Fitting a minibinder to a DUF2493 protein

A methionine sits on a helix of this bacterial DUF2493 domain-containing protein, offering a greasy foothold in a site otherwise crowded with arginines. Our binder is a helical miniprotein of 71 residues.

The target: MKYIGIVGARKYRDKQSVVDLVHSLPKDSIIITSSCRGVCTWAAESARAAGFEVRVYAPDLRNIRNRHEMVERYYSRNRELIAACEVVHAFISKEGGYTGGTRYEIRYANRLKKYVFEHWESEEVKQRGQMSLPFEEREEECSAGWKRVFAESLA

The starting binder: SSPAEVVRRVDEILDEYEDNFSDMFAEIVNVIKNEHAAGEISDEEIDHLLGLLVDFVGAEVIGALREAFLG

Predicted starting complex, target first:
Amino acid sequence: MKYIGIVGARKYRDKQSVVDLVHSLPKDSIIITSSCRGVCTWAAESARAAGFEVRVYAPDLRNIRNRHEMVERYYSRNRELIAACEVVHAFISKEGGYTGGTRYEIRYANRLKKYVFEHWESEEVKQRGQMSLPFEEREEECSAGWKRVFAESLA
Amino acid sequence: SSPAEVVRRVDEILDEYEDNFSDMFAEIVNVIKNEHAAGEISDEEIDHLLGLLVDFVGAEVIGALREAFLG
Repeated sequence: MKYIGIVGARKYRDKQSVVDLVHSLPKDSIIITSSCRGVCTWAAESARAAGFEVRVYAPDLRNIRNRHEMVERYYSRNRELIAACEVVHAFISKEGGYTGGTRYEIRYANRLKKYVFEHWESEEVKQRGQMSLPFEEREEECSAGWKRVFAESLA
Repeated sequence: SSPAEVVRRVDEILDEYEDNFSDMFAEIVNVIKNEHAAGEISDEEIDHLLGLLVDFVGAEVIGALREAFLG
């Protein structure tokens, strides 16, 4: 029995690749995913249709007092999701590349020494992204970049 | 517009933002939609949460979401 995480960017477009992965998994697998649209929804729907046990981790929105707590609930959920997995399949979109929640989840899974399988929608984007990816000492900078994106979206 | 239709339009707007913000915002809206459909979240809670999101996408988008969920 394995706890199999399936995560990915909302802009990932190749639904069939996600469905194919689900159908390839051992039948006694427990599929762990989030409530994001796209990859996570496709994984949950296809896994349920194929008879897998599915566990969906959604952010807990109860008693959120401010925006900082909302962001904390989102990332706390990401950590809980990854911690529950033995294996993580991460789907990285052509449009977004290695960024956002998917990047956070991959980094956290690697930190916890989980088995991580990366599914890049574009080989070209993978080659370019891997050459320029920040190393571990930039984790705090990546978080700062996320906060900066929030500030820019408010303008 | 139904909550599902408004959520789709929110996706179109979020294409203007970086993926890390847009994925978080889209998921939170989707959670609100699911809890609303299940009767597990009050109108007051929805209004409060949408108010926290106005600084991310602006009053026009949040107004559409309020209309879809709260009437």

All structures and binding effects here are computed, and none has been measured.

At the start, binder I28, L49, L52 and L53 gather around that methionine, target M70, while acidic side chains meet the target's R10, K11, R37, R67 and R77. Each mutant is built on the current lead and compared with it, and its mutations are kept only if it does better.

What happens with L52N/F56I? The pair is predicted to diminish binding sharply. In the starting design, L52 rests against target N66 and M70, and F56 against target R67. The mutant has no reliable pose to inspect, though a polar asparagine beside the methionine is a plausible problem.

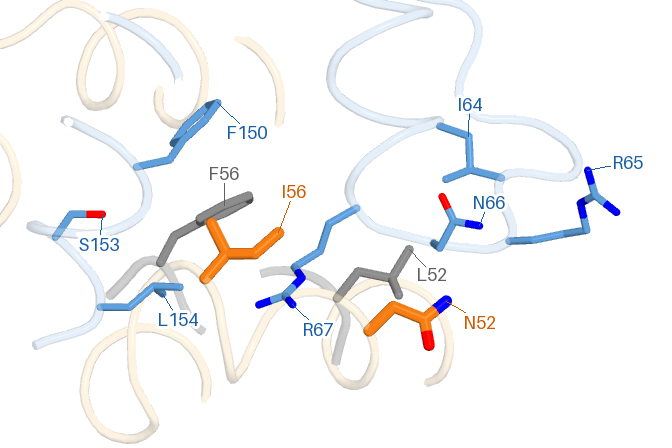
L52N/F56I overlaid on the earlier pose near target N66 and R67, with old side chains gray, new ones orange and target residues blue. Dashes in these pictures mark polar contacts in a single prediction; only those that persist from model to model count as bonds in the text.

How does D11E/D19M fare? It is predicted to diminish binding greatly. D11 pairs with target R10 and R37, but the longer glutamate keeps only R37. Methionine cannot replace D19's salt bridge to target K11, and the binder shifts. Weaker charge pairing may be responsible.

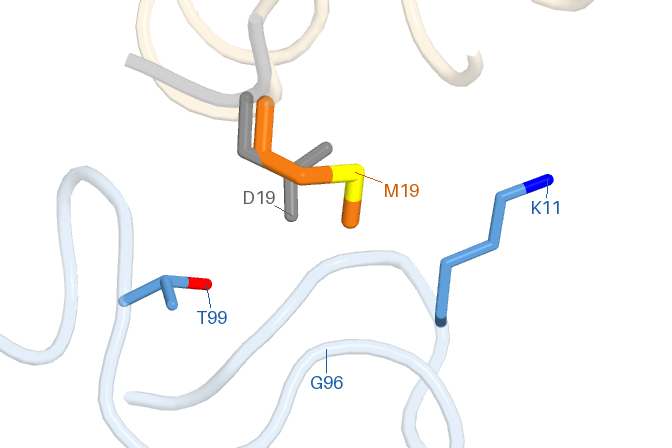
D19M near target K11, G96 and T99, with the old binder overlaid on the new pose.

What about A26P/D55E? A large drop in binding is predicted. Position 26 still touches target R10 and position 55 still pairs with target R67, but the pose moves and binder S22 loses its hydrogen bond to R10. Proline lacks a backbone NH and may disturb the second helix.

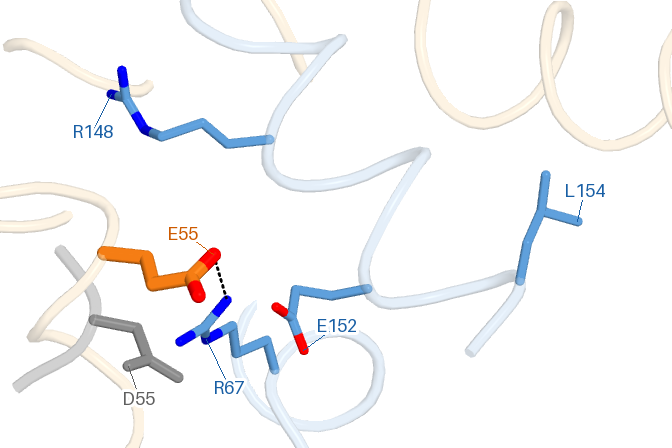
D55E beside target R67.

What does M24Y do? On its own, it is predicted to diminish binding severely. M24 nestles against target V71, Y74 and W146, whereas the tyrosine mutant cannot be placed with confidence. A rigid ring probably fits poorly where a flexible chain can adapt.

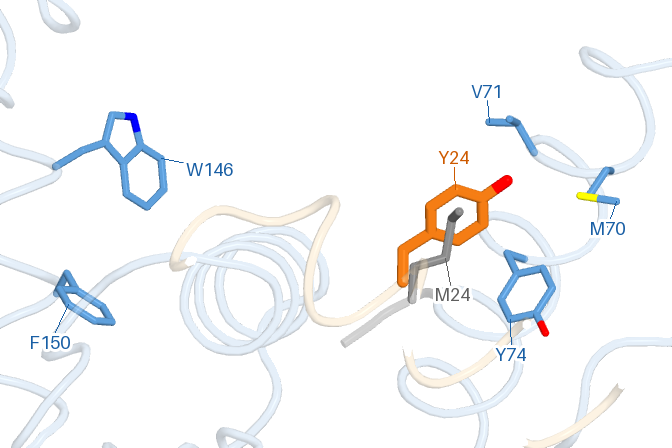
M24Y among target M70, V71, Y74 and W146.

And E18D? This is predicted to boost binding, and it becomes the current lead. E18 has no lasting contact, and the shorter aspartate only grazes target V149. Nearby, binder D15 gains a salt bridge to target K11 and binder D19 a hydrogen bond to target T99, though D15 also nears the like-charged target E95. The benefit seems indirect.

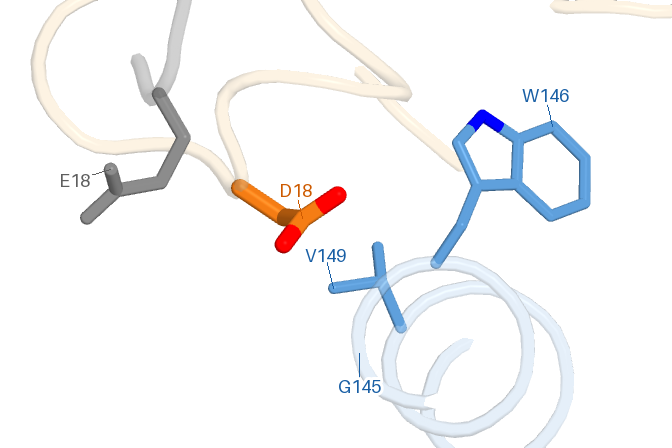
E18D near target G145, W146 and V149.

What comes of A64L? Predicted binding is essentially unchanged, so alanine stays. Neither side chain holds onto the target from this spot on the fourth helix, so the extra bulk presumably has nothing to grip.

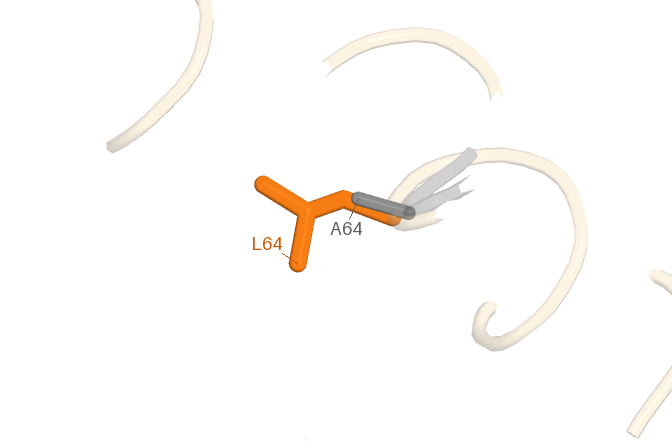
A64L, with no target residue close enough to show.

How does N20S/D23Y compare? It is predicted to diminish binding. In a shifted pose, serine gains hydrogen bonds to target Y75 and the E139 backbone. Tyrosine lies against target R10, G100 and G101, but gives up D23's salt bridge to R10 and hydrogen bond to the G101 backbone. The new contacts apparently fail to cover the losses.

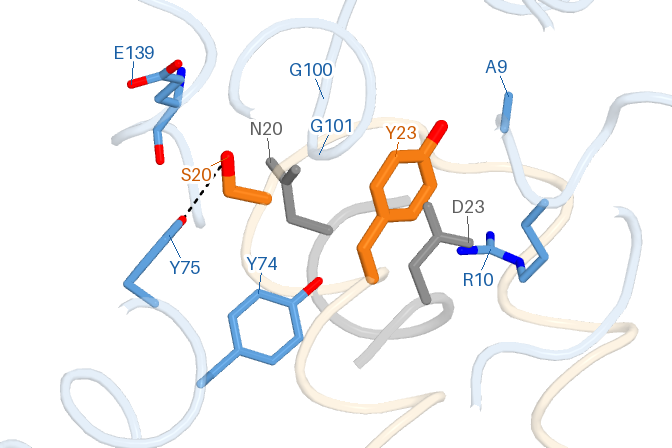
N20S/D23Y near target R10, Y75, G101 and E139.

Where does V7S/I28V land? It is predicted to diminish binding substantially. Position 7 merely brushes target R37 either way. The smaller valine at 28 keeps target L61 and M70 but no longer reaches P59, and binder D11 loses its salt bridge to target R10. Looser packing could contribute, as could serine's weak preference for helices.

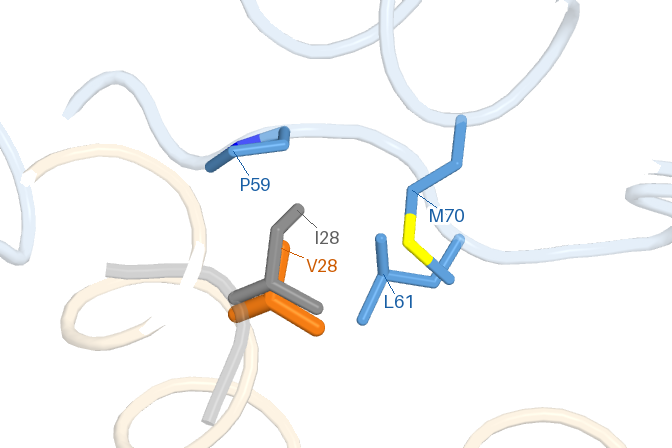
I28V facing target P59, L61 and M70.

What is the effect of D15W/E27Q? Predicted binding falls steeply, and no dependable pose emerges. In the current lead, D15 pairs with target K11, while E27 hydrogen bonds to target S35 and forms a salt bridge with target R77. Glutamine has glutamate's shape without its charge, but tryptophan also removes an acid, so either could be responsible.

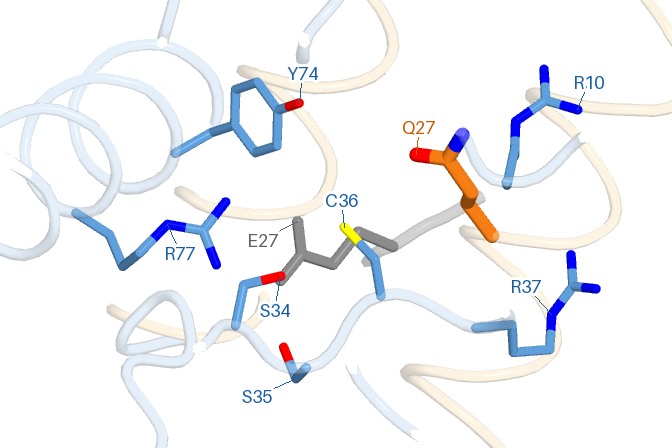
E27Q overlaid on the earlier pose near target S35, C36, Y74 and R77.

What about M24Q/E27R? This pair is predicted to diminish binding drastically, with the pose left uncertain. Glutamine brings a polar amide to the methionine's place against target V71 and Y74, and arginine puts positive charge where E27 meets target R77. Both look like chemical mismatches.

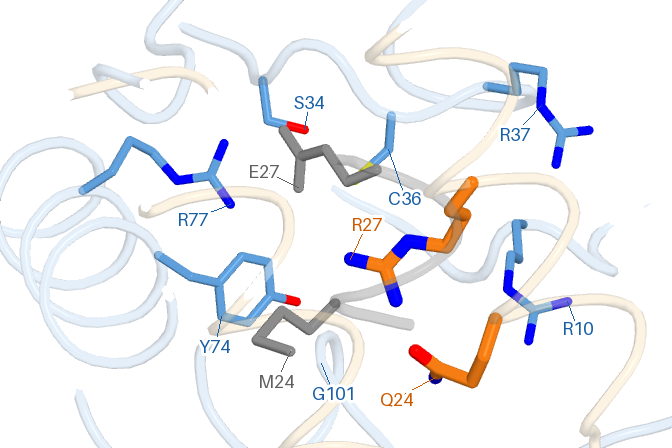
M24Q/E27R overlaid on the earlier pose near target C36, Y74 and R77.

How does D15Q/F21M do? It is predicted to leave binding about the same and is not kept. Position 15 trades its salt bridge with target K11 for a backbone hydrogen bond and no longer sits near the acidic target E95. Position 21 makes no lasting contact either way. The pose shifts, and gains and losses seem to cancel.

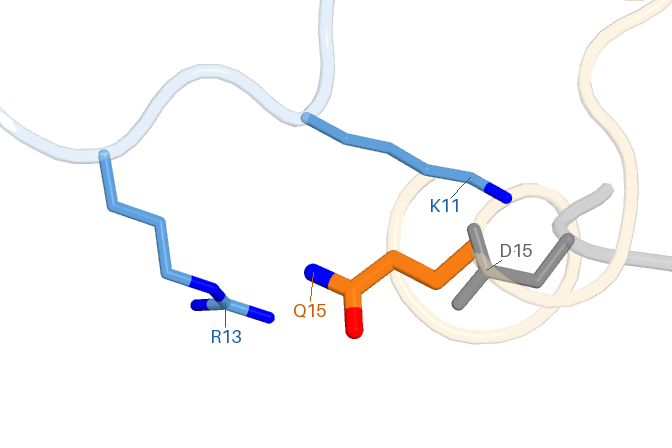
D15Q near target K11 and R13, with the old binder overlaid on the new pose.

What follows from D18N/N30F? Binding is predicted to diminish. Asparagine at 18 gains a hydrogen bond to target K11. Phenylalanine still leans on target R37 but cannot make N30's hydrogen bond to the target S35 backbone. The binder also moves, losing salt bridges from D11 and D15, so the cause is hard to assign.

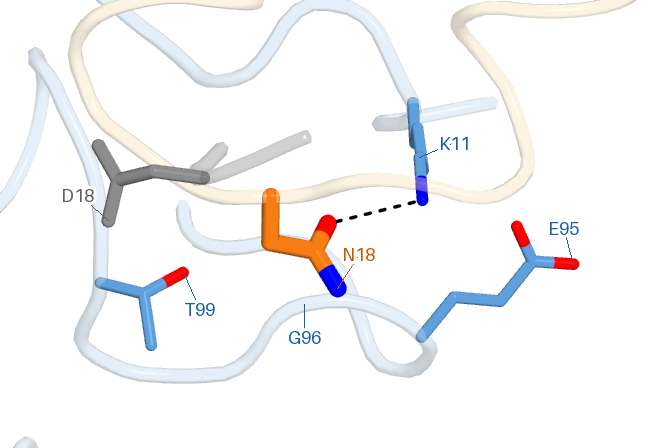
D18N near target K11, E95 and G96, with the old binder overlaid on the new pose.

And D19N? This mutation is predicted to diminish binding. D19 hydrogen bonds to target T99, while its neutral counterpart finds no stable partner, and binder D15 switches its salt bridge from target K11 to R10. Since the shape hardly changes, the charge at 19 probably matters.

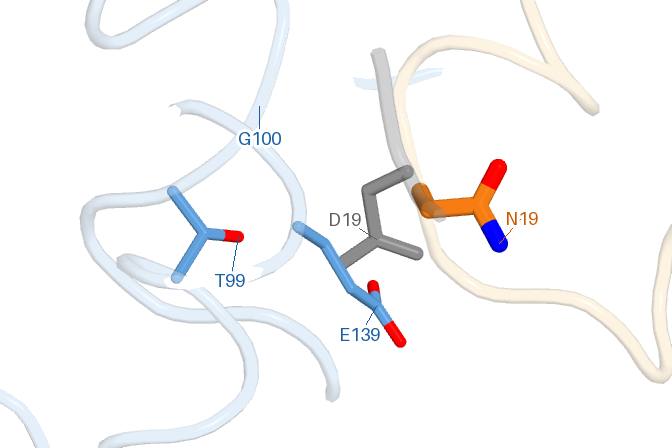
D19N near target T99, G100 and E139.

What does F21S/H48D bring? A heavy loss of binding is predicted, with no trustworthy pose. F21 has no persistent target contact in the current lead, while H48 hydrogen bonds to the backbone of target I64. Aspartate may be unable to replace that bond, or serine may loosen the binder's loop.

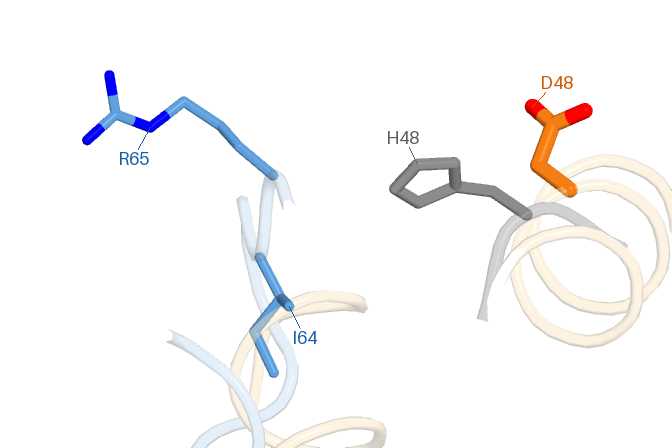
H48D overlaid on the earlier pose beside target I64 and R65.

How about L53V? This mutation alone is predicted to diminish binding greatly. Both side chains touch target M70, and although polar contacts around the first helix rearrange, the contacts offer no clear explanation. Valine is shorter and less comfortable in a helix, so it may fill the space less well.

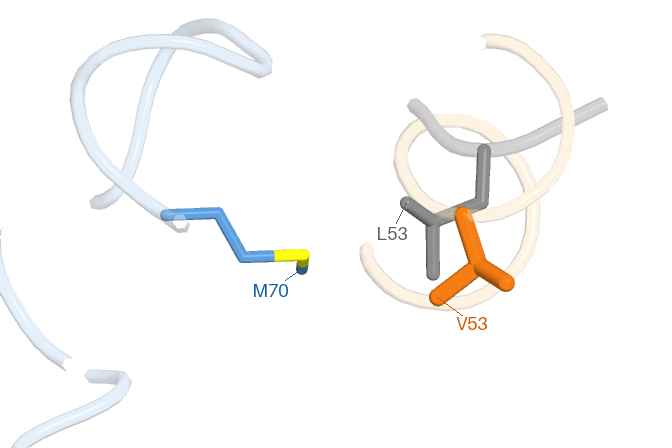
L53V beside target M70.

What happens with F25D/F56E? The pair is predicted to boost binding greatly, and both mutations join the current lead. F25 has no steady hold on the target, but aspartate forms a salt bridge with target R67. Glutamate at 56 still lies against R67 while giving up phenylalanine's contacts with target V149, F150 and S153. The binder shifts, pairing its D15 with target R37 and its D18 with target R10. Better charge matching is a likely reason, though neither mutation is tested alone.

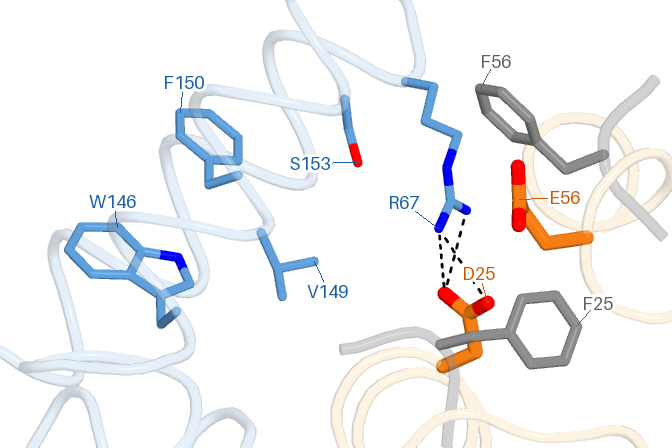
F25D/F56E near target R67, V149, F150 and S153.

What does E56V do? Predicted binding holds about level, so glutamate stays. Valine rests against target R67 just as glutamate does, suggesting that this contact does not need a negative charge.

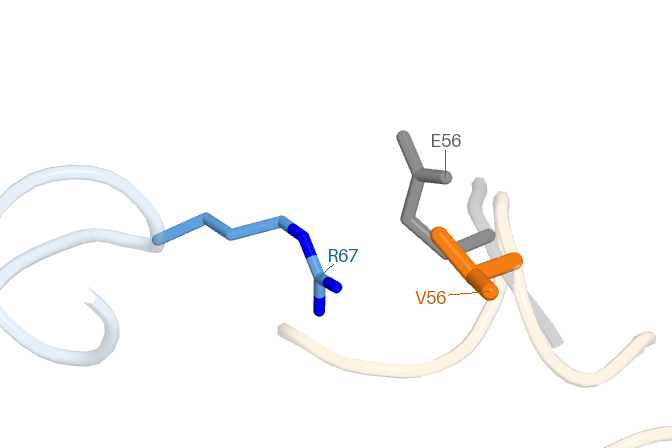
E56V beside target R67.

And D18E? Binding is predicted to stay much the same, and aspartate is retained. D18 now forms salt bridges with target R10, K11 and R13. Glutamate keeps the one to R13 and the backbone hydrogen bond to R10, and lies against K11. The earlier advantage of aspartate seems to depend on the pose and the surrounding sequence.

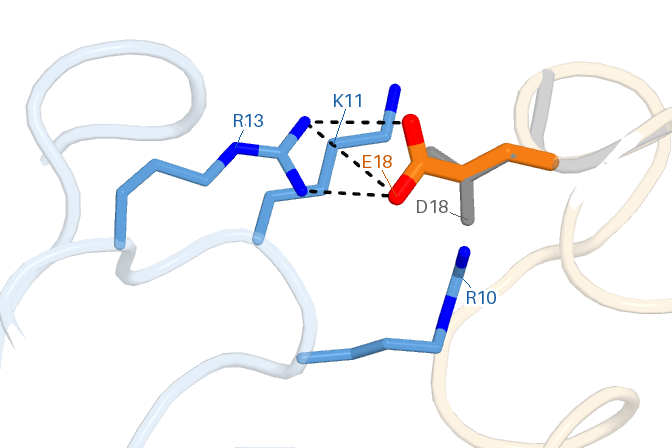
D18E near target R10, K11 and R13.

The best design overall carries E18D/F25D/F56E. It has a confidently modelled interface and is predicted to bind far better than the start.

The final binder: SSPAEVVRRVDEILDEYDDNFSDMDAEIVNVIKNEHAAGEISDEEIDHLLGLLVDEVGAEVIGALREAFLG

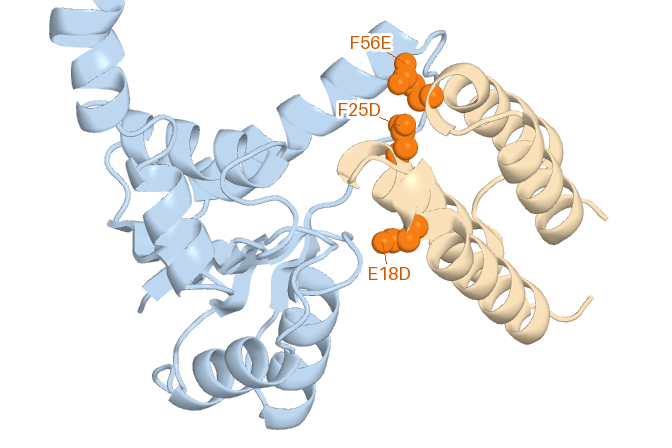
The final complex, with the target pale blue, the binder pale orange and the side chains that differ from the start as orange spheres.

For this target, the predictions favor a close-fitting hydrophobic patch surrounded by acids. Binder M24 sits against target V71 and Y74, while I28, V31, L49, L52 and L53 cover the surface formed by target P59, L61, I64 and M70. The single mutants give the firmest advice here: keep methionine over tyrosine at 24, and leucine over valine at 53.

Around that patch, the models favor binder D11 and D15 facing target R37, an acid at 18 and aspartates at 19 and 23 facing the target's R10/K11/R13 loop, D25 facing target R67, and E27 facing target S35 and R77. Binder N30 and H48 add hydrogen bonds to the target backbone. Position 56 accepts glutamate or valine, and 64 accepts alanine or leucine.

The predictions argue against neutralizing D19. More tentatively, because these mutations come in pairs, they also argue against removing the acid at 23 or 27, putting proline at 26, and making the hydrophobic patch smaller or more polar.